# Designing a minibinder for a Rhodospirillales PAS domain protein

The starting design is an 81-residue helical minibinder that lays its first helix across a PAS domain-containing protein from Rhodospirillales. All structures and binding effects here are computed, not measured.

Target: MTATSGPNNDLTRIYDIVEVRVDETTEFLSAKVKHLYRWWVAANGGRIPPRRAFDILDHRPIVANLFVTDVLATGEFQFRIFGEDVNRIIGRNRTGETVKHADKGEYGHELYQYYRTVVADRVCRKCNGTLKFAIGGARRFESIDCPLTDDSGEKISTIIGVMDVVK

Starting design: MTEEERDRAEDAVFEQFQRLGVAVADPSTPPEELRELARALARAIARLGGGVEENIRELQRIADDVPEGDLVAAIRDYLNR

Structure prediction before any mutation:
Amino acid sequence: MTATSGPNNDLTRIYDIVEVRVDETTEFLSAKVKHLYRWWVAANGGRIPPRRAFDILDHRPIVANLFVTDVLATGEFQFRIFGEDVNRIIGRNRTGETVKHADKGEYGHELYQYYRTVVADRVCRKCNGTLKFAIGGARRFESIDCPLTDDSGEKISTIIGVMDVVK
Amino acid sequence: MTEEERDRAEDAVFEQFQRLGVAVADPSTPPEELRELARALARAIARLGGGVEENIRELQRIADDVPEGDLVAAIRDYLNR
Repeated sequence: MTATSGPNNDLTRIYDIVEVRVDETTEFLSAKVKHLYRWWVAANGGRIPPRRAFDILDHRPIVANLFVTDVLATGEFQFRIFGEDVNRIIGRNRTGETVKHADKGEYGHELYQYYRTVVADRVCRKCNGTLKFAIGGARRFESIDCPLTDDSGEKISTIIGVMDVVK
Repeated sequence: MTEEERDRAEDAVFEQFQRLGVAVADPSTPPEELRELARALARAIARLGGGVEENIRELQRIADDVPEGDLVAAIRDYLNR
């Protein structure tokens, strides 16, 4: 029984993950997750919003739980912004790090495949699961990841998300 | 401004939000540090361009006019509104 091996050993262990494609029947435990989804649905008349439609000044209450990831031309994913509460939840600030096919574990290859699914499906996905903190007890989490387009509206260039601890 | 330039300006605003939020949550943060962080956030927001004037004015009021005893509450209200 050990933490994840490899370069992400300092990150919070996650397990018992239930992942769903989000639609109008989806229930949310976190008001912050729900806030981002409601924005995403409304921001561009039912079409996928471009990154420029997200104005941080309209979303101040969720900023600490927000994370933003670039979809690189290589097909890799690079974290651009990590909110302070996300840092606490996952164990470190991953801004600037990449997620690649060759990486290992939940924060590596599995996250890479998950992000590819969000890009390919062009719809938000919601996760619920368990966090096992290195020096604490287990807690439940809820997260959402939503694709955003570039200014052209054609290519998914960004994945924007909220992660929150829930009961 | 270009898409990349806008994104970097927003990144800077995100960073200043985080710095202010961490500082206001720490009871040992000196009041003058809170004022300087509010000013830094206002400067970052100014680089976003149009439609930001009310945010800048509010942060400048917090930094310059709010008494020390009310400063934490004013910052929290701003960050959560």

Binder Glu3, Arg6, Asp7, Glu10 and Asp11 face a charged patch formed by target Arg51, Arg52, Asp55, Arg80 and Asp151. Further along the helix, Phe14 and Phe17 meet a largely nonpolar surface that includes target Ile56, Val63, Leu66 and Ile81. Binder Ile45, Leu48, Val52 and Asn55 surround target Leu57, and binder Tyr78 rests against target Arg60.

Each design is compared with its parent, the best design up to that point.

## Phe17Lys

Phe17Lys is predicted to weaken binding greatly. The first-helix ring covers target Leu57, Arg60 and Val63 in the parent, while the lysine design finds no reliable placement. A positive charge probably suits neither the nonpolar residues nor the arginine.

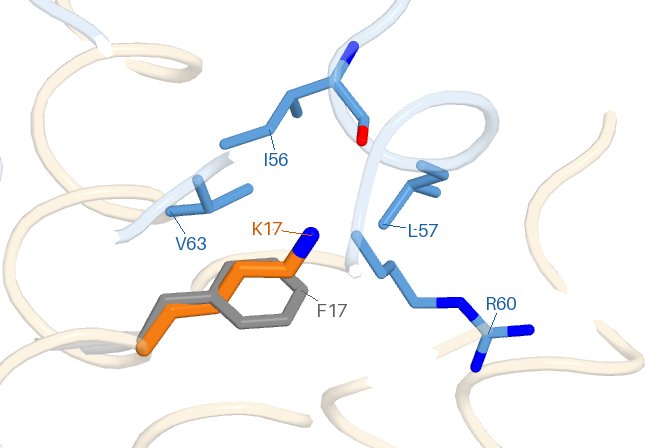
Phe17Lys laid onto the parent's pose near target Ile56, Leu57, Arg60 and Val63, with the old side chain gray, the new one orange and target residues blue. The close-ups each come from a single predicted structure, whose polar contacts are dashed; the text follows the consensus of the predictions, so the two can differ.

## Phe14Tyr and Arg81Phe

Together, Phe14Tyr and Arg81Phe rank far worse. Tyrosine keeps the ring's contacts with target Ile56, Val63, Leu66 and Ile81. At the binder's tail, Arg81 only grazes target Arg60 and Pro61, and phenylalanine makes no lasting contact, though binder Asn80 now meets Pro61. Neither change can be singled out from this design.

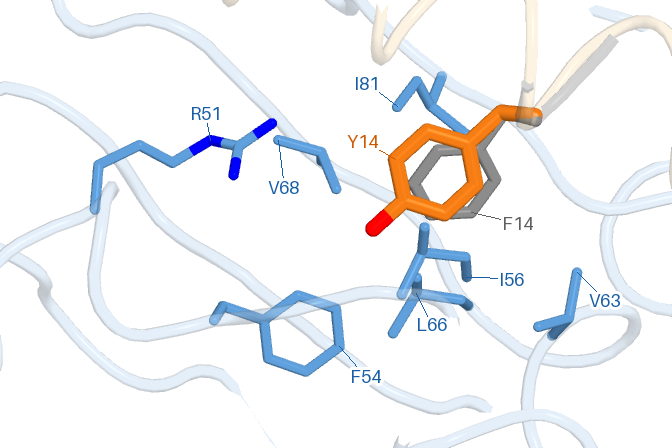
Phe14Tyr among target Ile56, Val63, Leu66 and Ile81.

## Phe14Ser

With Phe14Ser, the modelled interface deteriorates sharply, and no dependable binding position emerges. Small, polar serine presumably leaves the space between target Ile56, Val63, Leu66 and Ile81 unfilled.

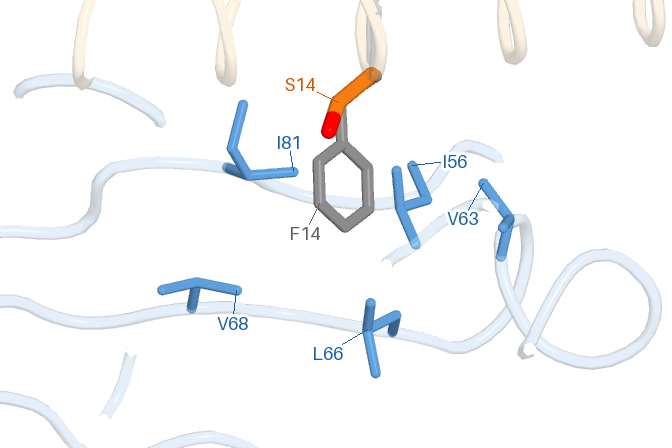
Phe14Ser laid onto the parent's pose near target Ile56, Val63, Leu66 and Ile81.

## Asp7Asn

Asp7Asn comes out ahead in the prediction and becomes the parent. The first-helix aspartate lies against target Arg80, whereas asparagine only brushes Arg51 and Arg80. Binder Glu3 also gains contact with target Asp150. Removing a negative charge near arginines is not an obvious benefit, and the contacts do not clearly explain it.

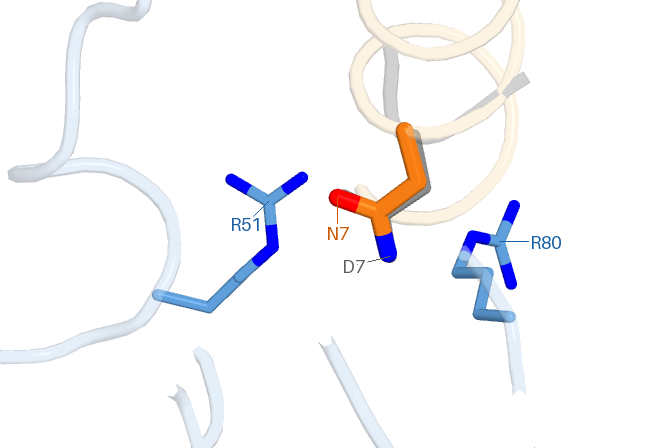
Asp7Asn beside target Arg51 and Arg80.

## Tyr78Phe

Tyr78Phe leaves predicted binding about the same, so the parent stays. In the fourth helix, either ring leans on target Arg60 while the backbone hydrogen-bonds to it, suggesting that the hydroxyl is dispensable. Binder Leu48 loses touch with target Leu57 at no evident cost.

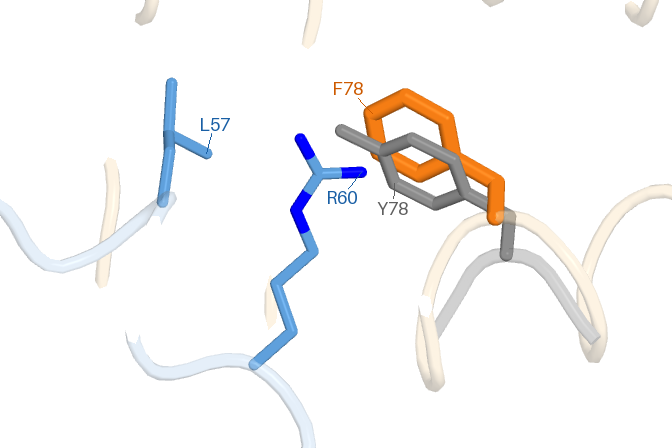
Tyr78Phe beside target Leu57 and Arg60.

## Tyr78Trp

Tyr78Trp ranks level with the parent and is not kept. The larger ring preserves the packing and backbone hydrogen bond to target Arg60. Binder Asn7 and Asp11 gain contacts with target Arg51, while Glu10 and Val13 lose theirs with target Ile56. Position 78 seems indifferent to which aromatic ring it carries.

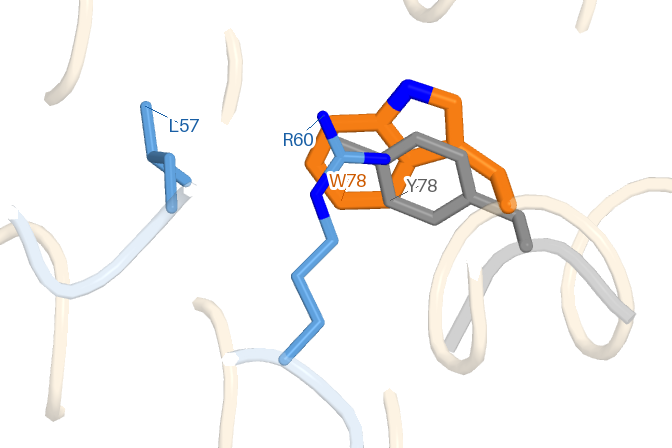
Tyr78Trp beside target Leu57 and Arg60.

## Phe14Leu

Phe14Leu is predicted to bind far worse. Leucine still touches target Ile56, Val63 and Ile81, but not Phe82 or Gly83, which the ring reaches in this parent. Binder Glu3 and Arg6 also lose packing at the charged patch. Nonpolar character alone appears insufficient without the ring's size and flat shape.

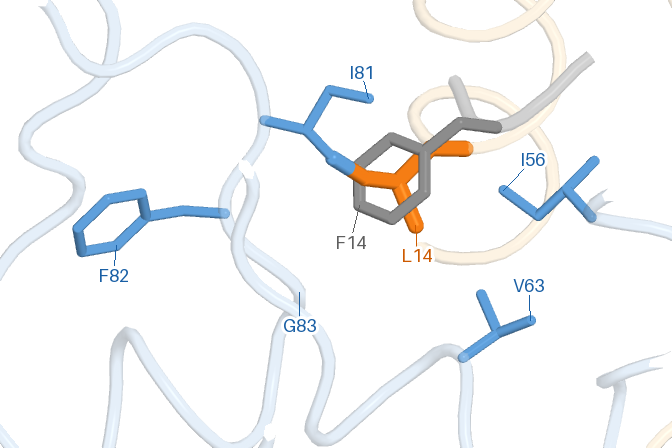
Phe14Leu among target Ile56, Val63, Ile81, Phe82 and Gly83.

## Glu3Asp

Glu3Asp falls behind in the prediction. Near the start of the first helix, glutamate lies against the target's Asp150–Asp151 loop despite their like charges. The shorter aspartate seems to keep the repulsion from Asp151 without the packing. Binder Arg6 also loses its salt bridge to Asp151.

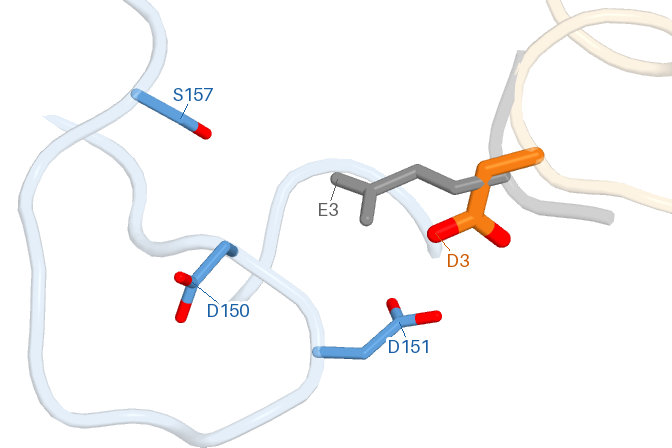
Glu3Asp near target Asp150, Asp151 and Ser157.

## Phe14Tyr

On its own, Phe14Tyr ranks worse. Tyrosine holds target Ile56, Val63 and Ile81 and adds Leu66, but gives up Phe82 and Gly83. Binder Glu10 and Val13 come away from target Ile56, while Asn7 gains Arg51. The hydroxyl may fit poorly in this nonpolar pocket and shift the helix.

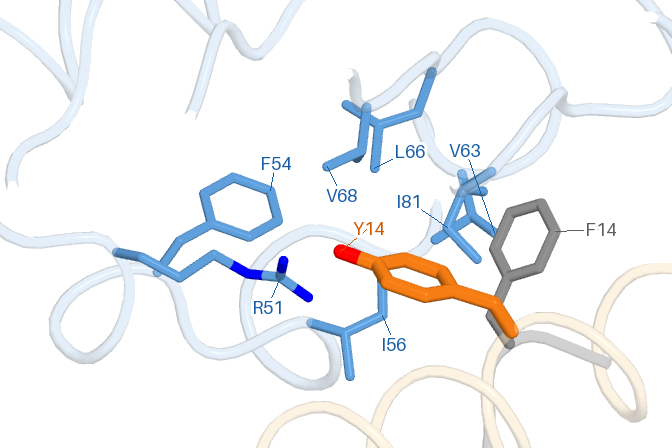
Phe14Tyr surrounded by target Phe54, Ile56, Val63, Leu66, Val68 and Ile81.

## Asn55Leu

The modelled interface deteriorates greatly with Asn55Leu. Both side chains touch target Leu57 from the third helix, so the local contact does not explain the drop. Elsewhere, binder Tyr78 stops packing against target Arg60, and Glu3 against target Asp150.

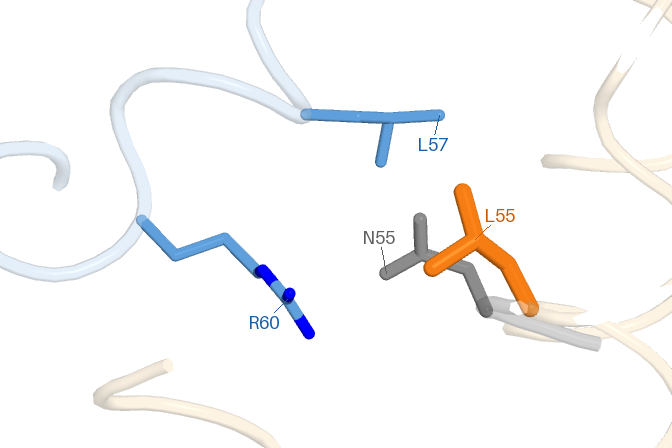
Asn55Leu near target Leu57 and Arg60.

## Glu3Lys

Glu3Lys is predicted to weaken binding. Although its charge complements target Asp150 and Asp151, lysine hardly reaches the loop that glutamate lies against. Binder Arg6 loses contact with target Arg52, and Glu10 with target Ile56. Taken with Glu3Asp, this suggests that fit matters more than charge here.

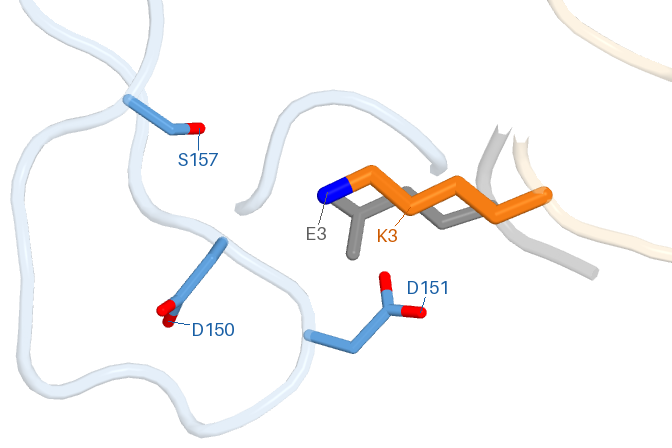
Glu3Lys near target Asp150, Asp151 and Ser157.

## Glu10Arg

Glu10Arg is predicted to bind worse. The first-helix glutamate forms a salt bridge with target Arg51, touches Ile56 and hydrogen-bonds to its backbone. Arginine trades all this for contact with target Arg52, although binder Asp11 picks up Arg51. A long, positive side chain probably cannot take over that backbone bond.

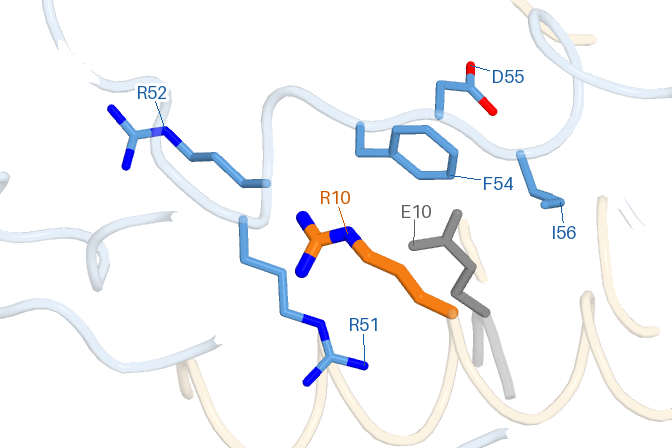
Glu10Arg near target Arg51, Arg52, Asp55 and Ile56.

## Glu4Val

Glu4Val makes no real difference to the prediction, and the parent stands. The first-helix glutamate forms a salt bridge with target Arg80, while valine has no persistent partner. That bridge apparently contributes little.

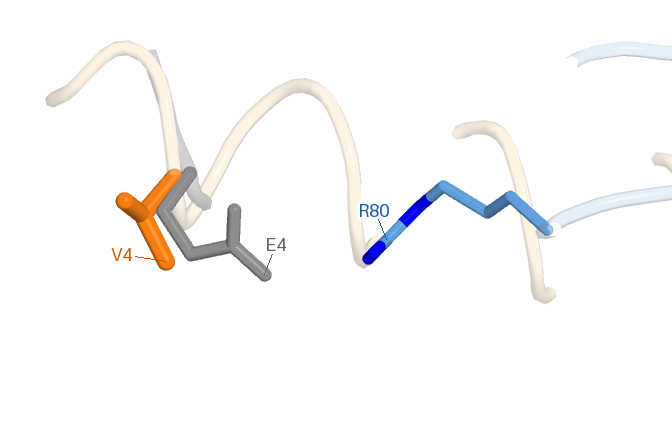
Glu4Val near target Arg80.

## Ile45His

Ile45His comes out far behind in the prediction. Isoleucine presses on target Leu57 from the second helix, and with histidine the binder has no convincing docked position. A polar ring likely disrupts the nonpolar seat for Leu57, or the binder's own packing.

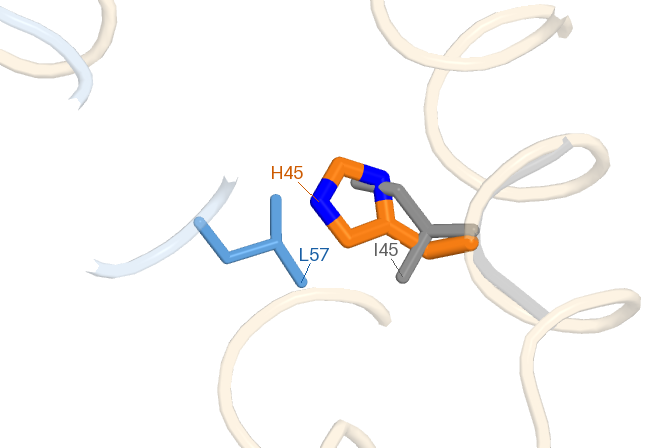
Ile45His laid onto the parent's pose beside target Leu57.

## Arg6Tyr and Gln18Glu

The pair Arg6Tyr and Gln18Glu ranks worse. Tyrosine stays against target Arg52 but lacks arginine's salt bridge to Asp151, and the backbone of binder Met1 gains a hydrogen bond to Arg52. Glutamate keeps glutamine's contact with target Gly83, touches Glu84 and bonds to its backbone, but brings like charges together. Either the lost bridge or the new repulsion could be responsible.

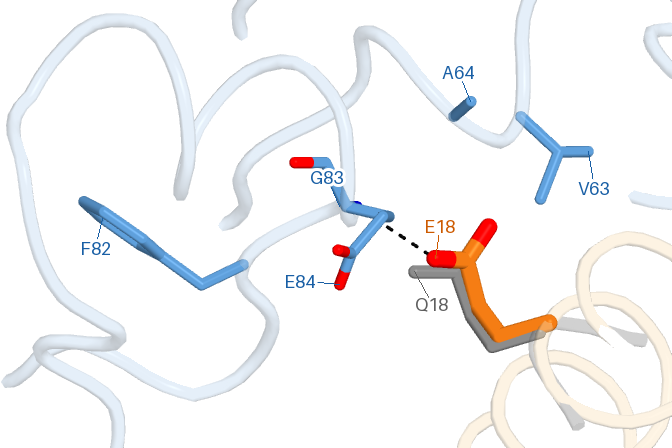
Gln18Glu near target Phe82, Gly83 and Glu84.

## Phe17Leu

Phe17Leu is predicted to strengthen binding and is carried forward with Asp7Asn. Leucine touches target Arg60 and Val63 just as the ring does, while binder Val22 loses contact with target Glu84. The contacts leave the gain unexplained, but a smaller side chain that stays nonpolar, unlike lysine, may settle more easily here.

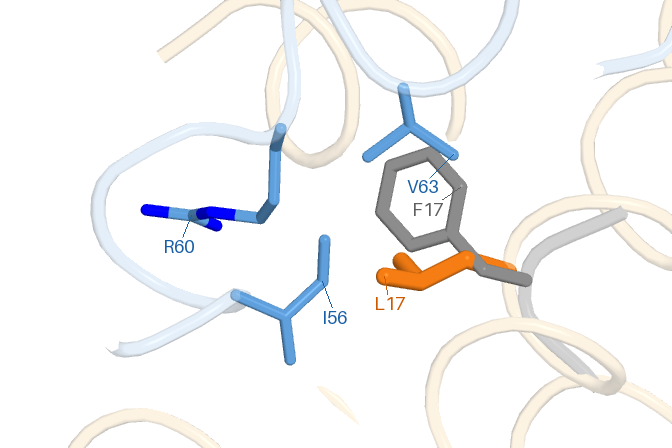
Phe17Leu beside target Ile56, Arg60 and Val63.

## Asn55His

Asn55His ranks far worse. Asparagine sits against target Leu57, whereas the histidine design yields no trustworthy complex. Since leucine also fares badly, this position may depend on asparagine's compact, polar amide.

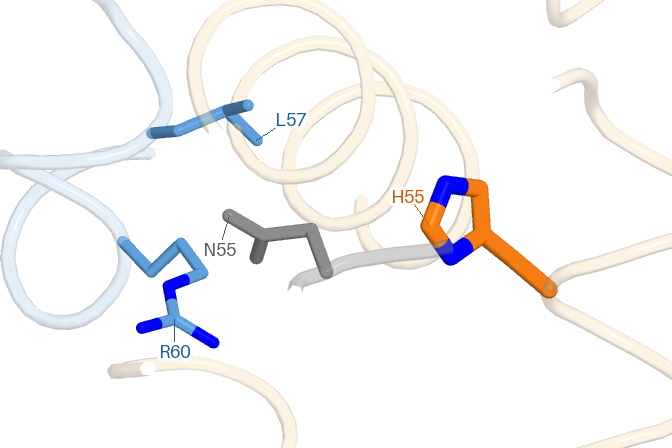
Asn55His laid onto the parent's pose near target Leu57 and Arg60.

## Glu10Gln and Gln18Asn

With Glu10Gln and Gln18Asn, the modelled interface improves, and both changes are kept. In this parent, Glu10 sits near the like charge of target Asp55. Glutamine hydrogen-bonds to that aspartate instead and retains the bond to the Ile56 backbone, though not the packing there.

Asn18 gives up contact with target Val63, lies against Gly83 and Glu84, and hydrogen-bonds to the backbone of Phe82 as well as Glu84. Binder Asn7 and Asp11 also engage target Arg51, and Glu3 bonds to the backbone of target Asp151. Both amides plausibly help, but their effects cannot be separated.

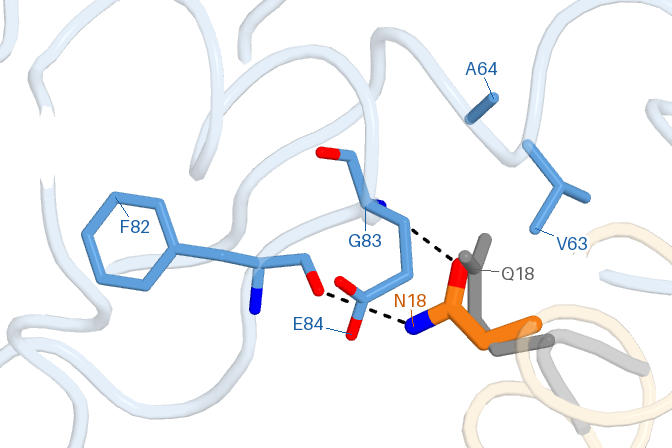
Gln18Asn near target Val63, Phe82, Gly83 and Glu84.

## The resulting design

The best design carries Asp7Asn, Glu10Gln, Phe17Leu and Gln18Asn. It ranks far better than the start, and its interface is predicted with confidence.

Final design: MTEEERNRAQDAVFEQLNRLGVAVADPSTPPEELRELARALARAIARLGGGVEENIRELQRIADDVPEGDLVAAIRDYLNR

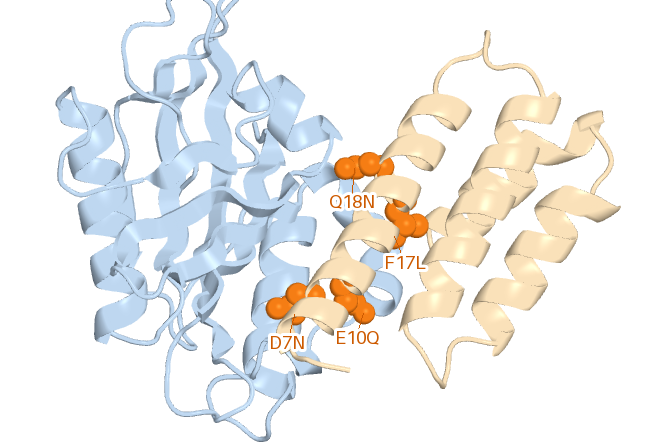
The whole final complex, with the target pale blue, the binder pale orange and the side chains that differ from the start as orange spheres.

## What the target wants from a binder

The predictions favor a nonpolar center built on binder Phe14, which spans target Ile56, Val63, Leu66 and Ile81 and reaches Phe82 and Gly83. Smaller or hydroxyl-bearing replacements are best avoided. Beside it, position 17 prefers leucine to phenylalanine and rejects lysine. Around target Leu57, the models favor keeping binder Ile45 and Asn55: histidine at either, or leucine at 55, is very costly.

At the polar edges, the predictions favor neutral amides: binder Asn7 near target Arg51 and, tested only as a pair, Gln10 and Asn18, which hydrogen-bond to the target's backbone. Binder Arg6 and Asp11 retain their salt bridges, and Glu3 is preferred to aspartate or lysine. Position 78 accepts any of the aromatic rings tried against target Arg60, and position 4 can spare its salt bridge. Choosing by charge alone is a poor guide, since placing a positive residue near the target's aspartates, at binder position 3 or 10, is predicted to weaken binding.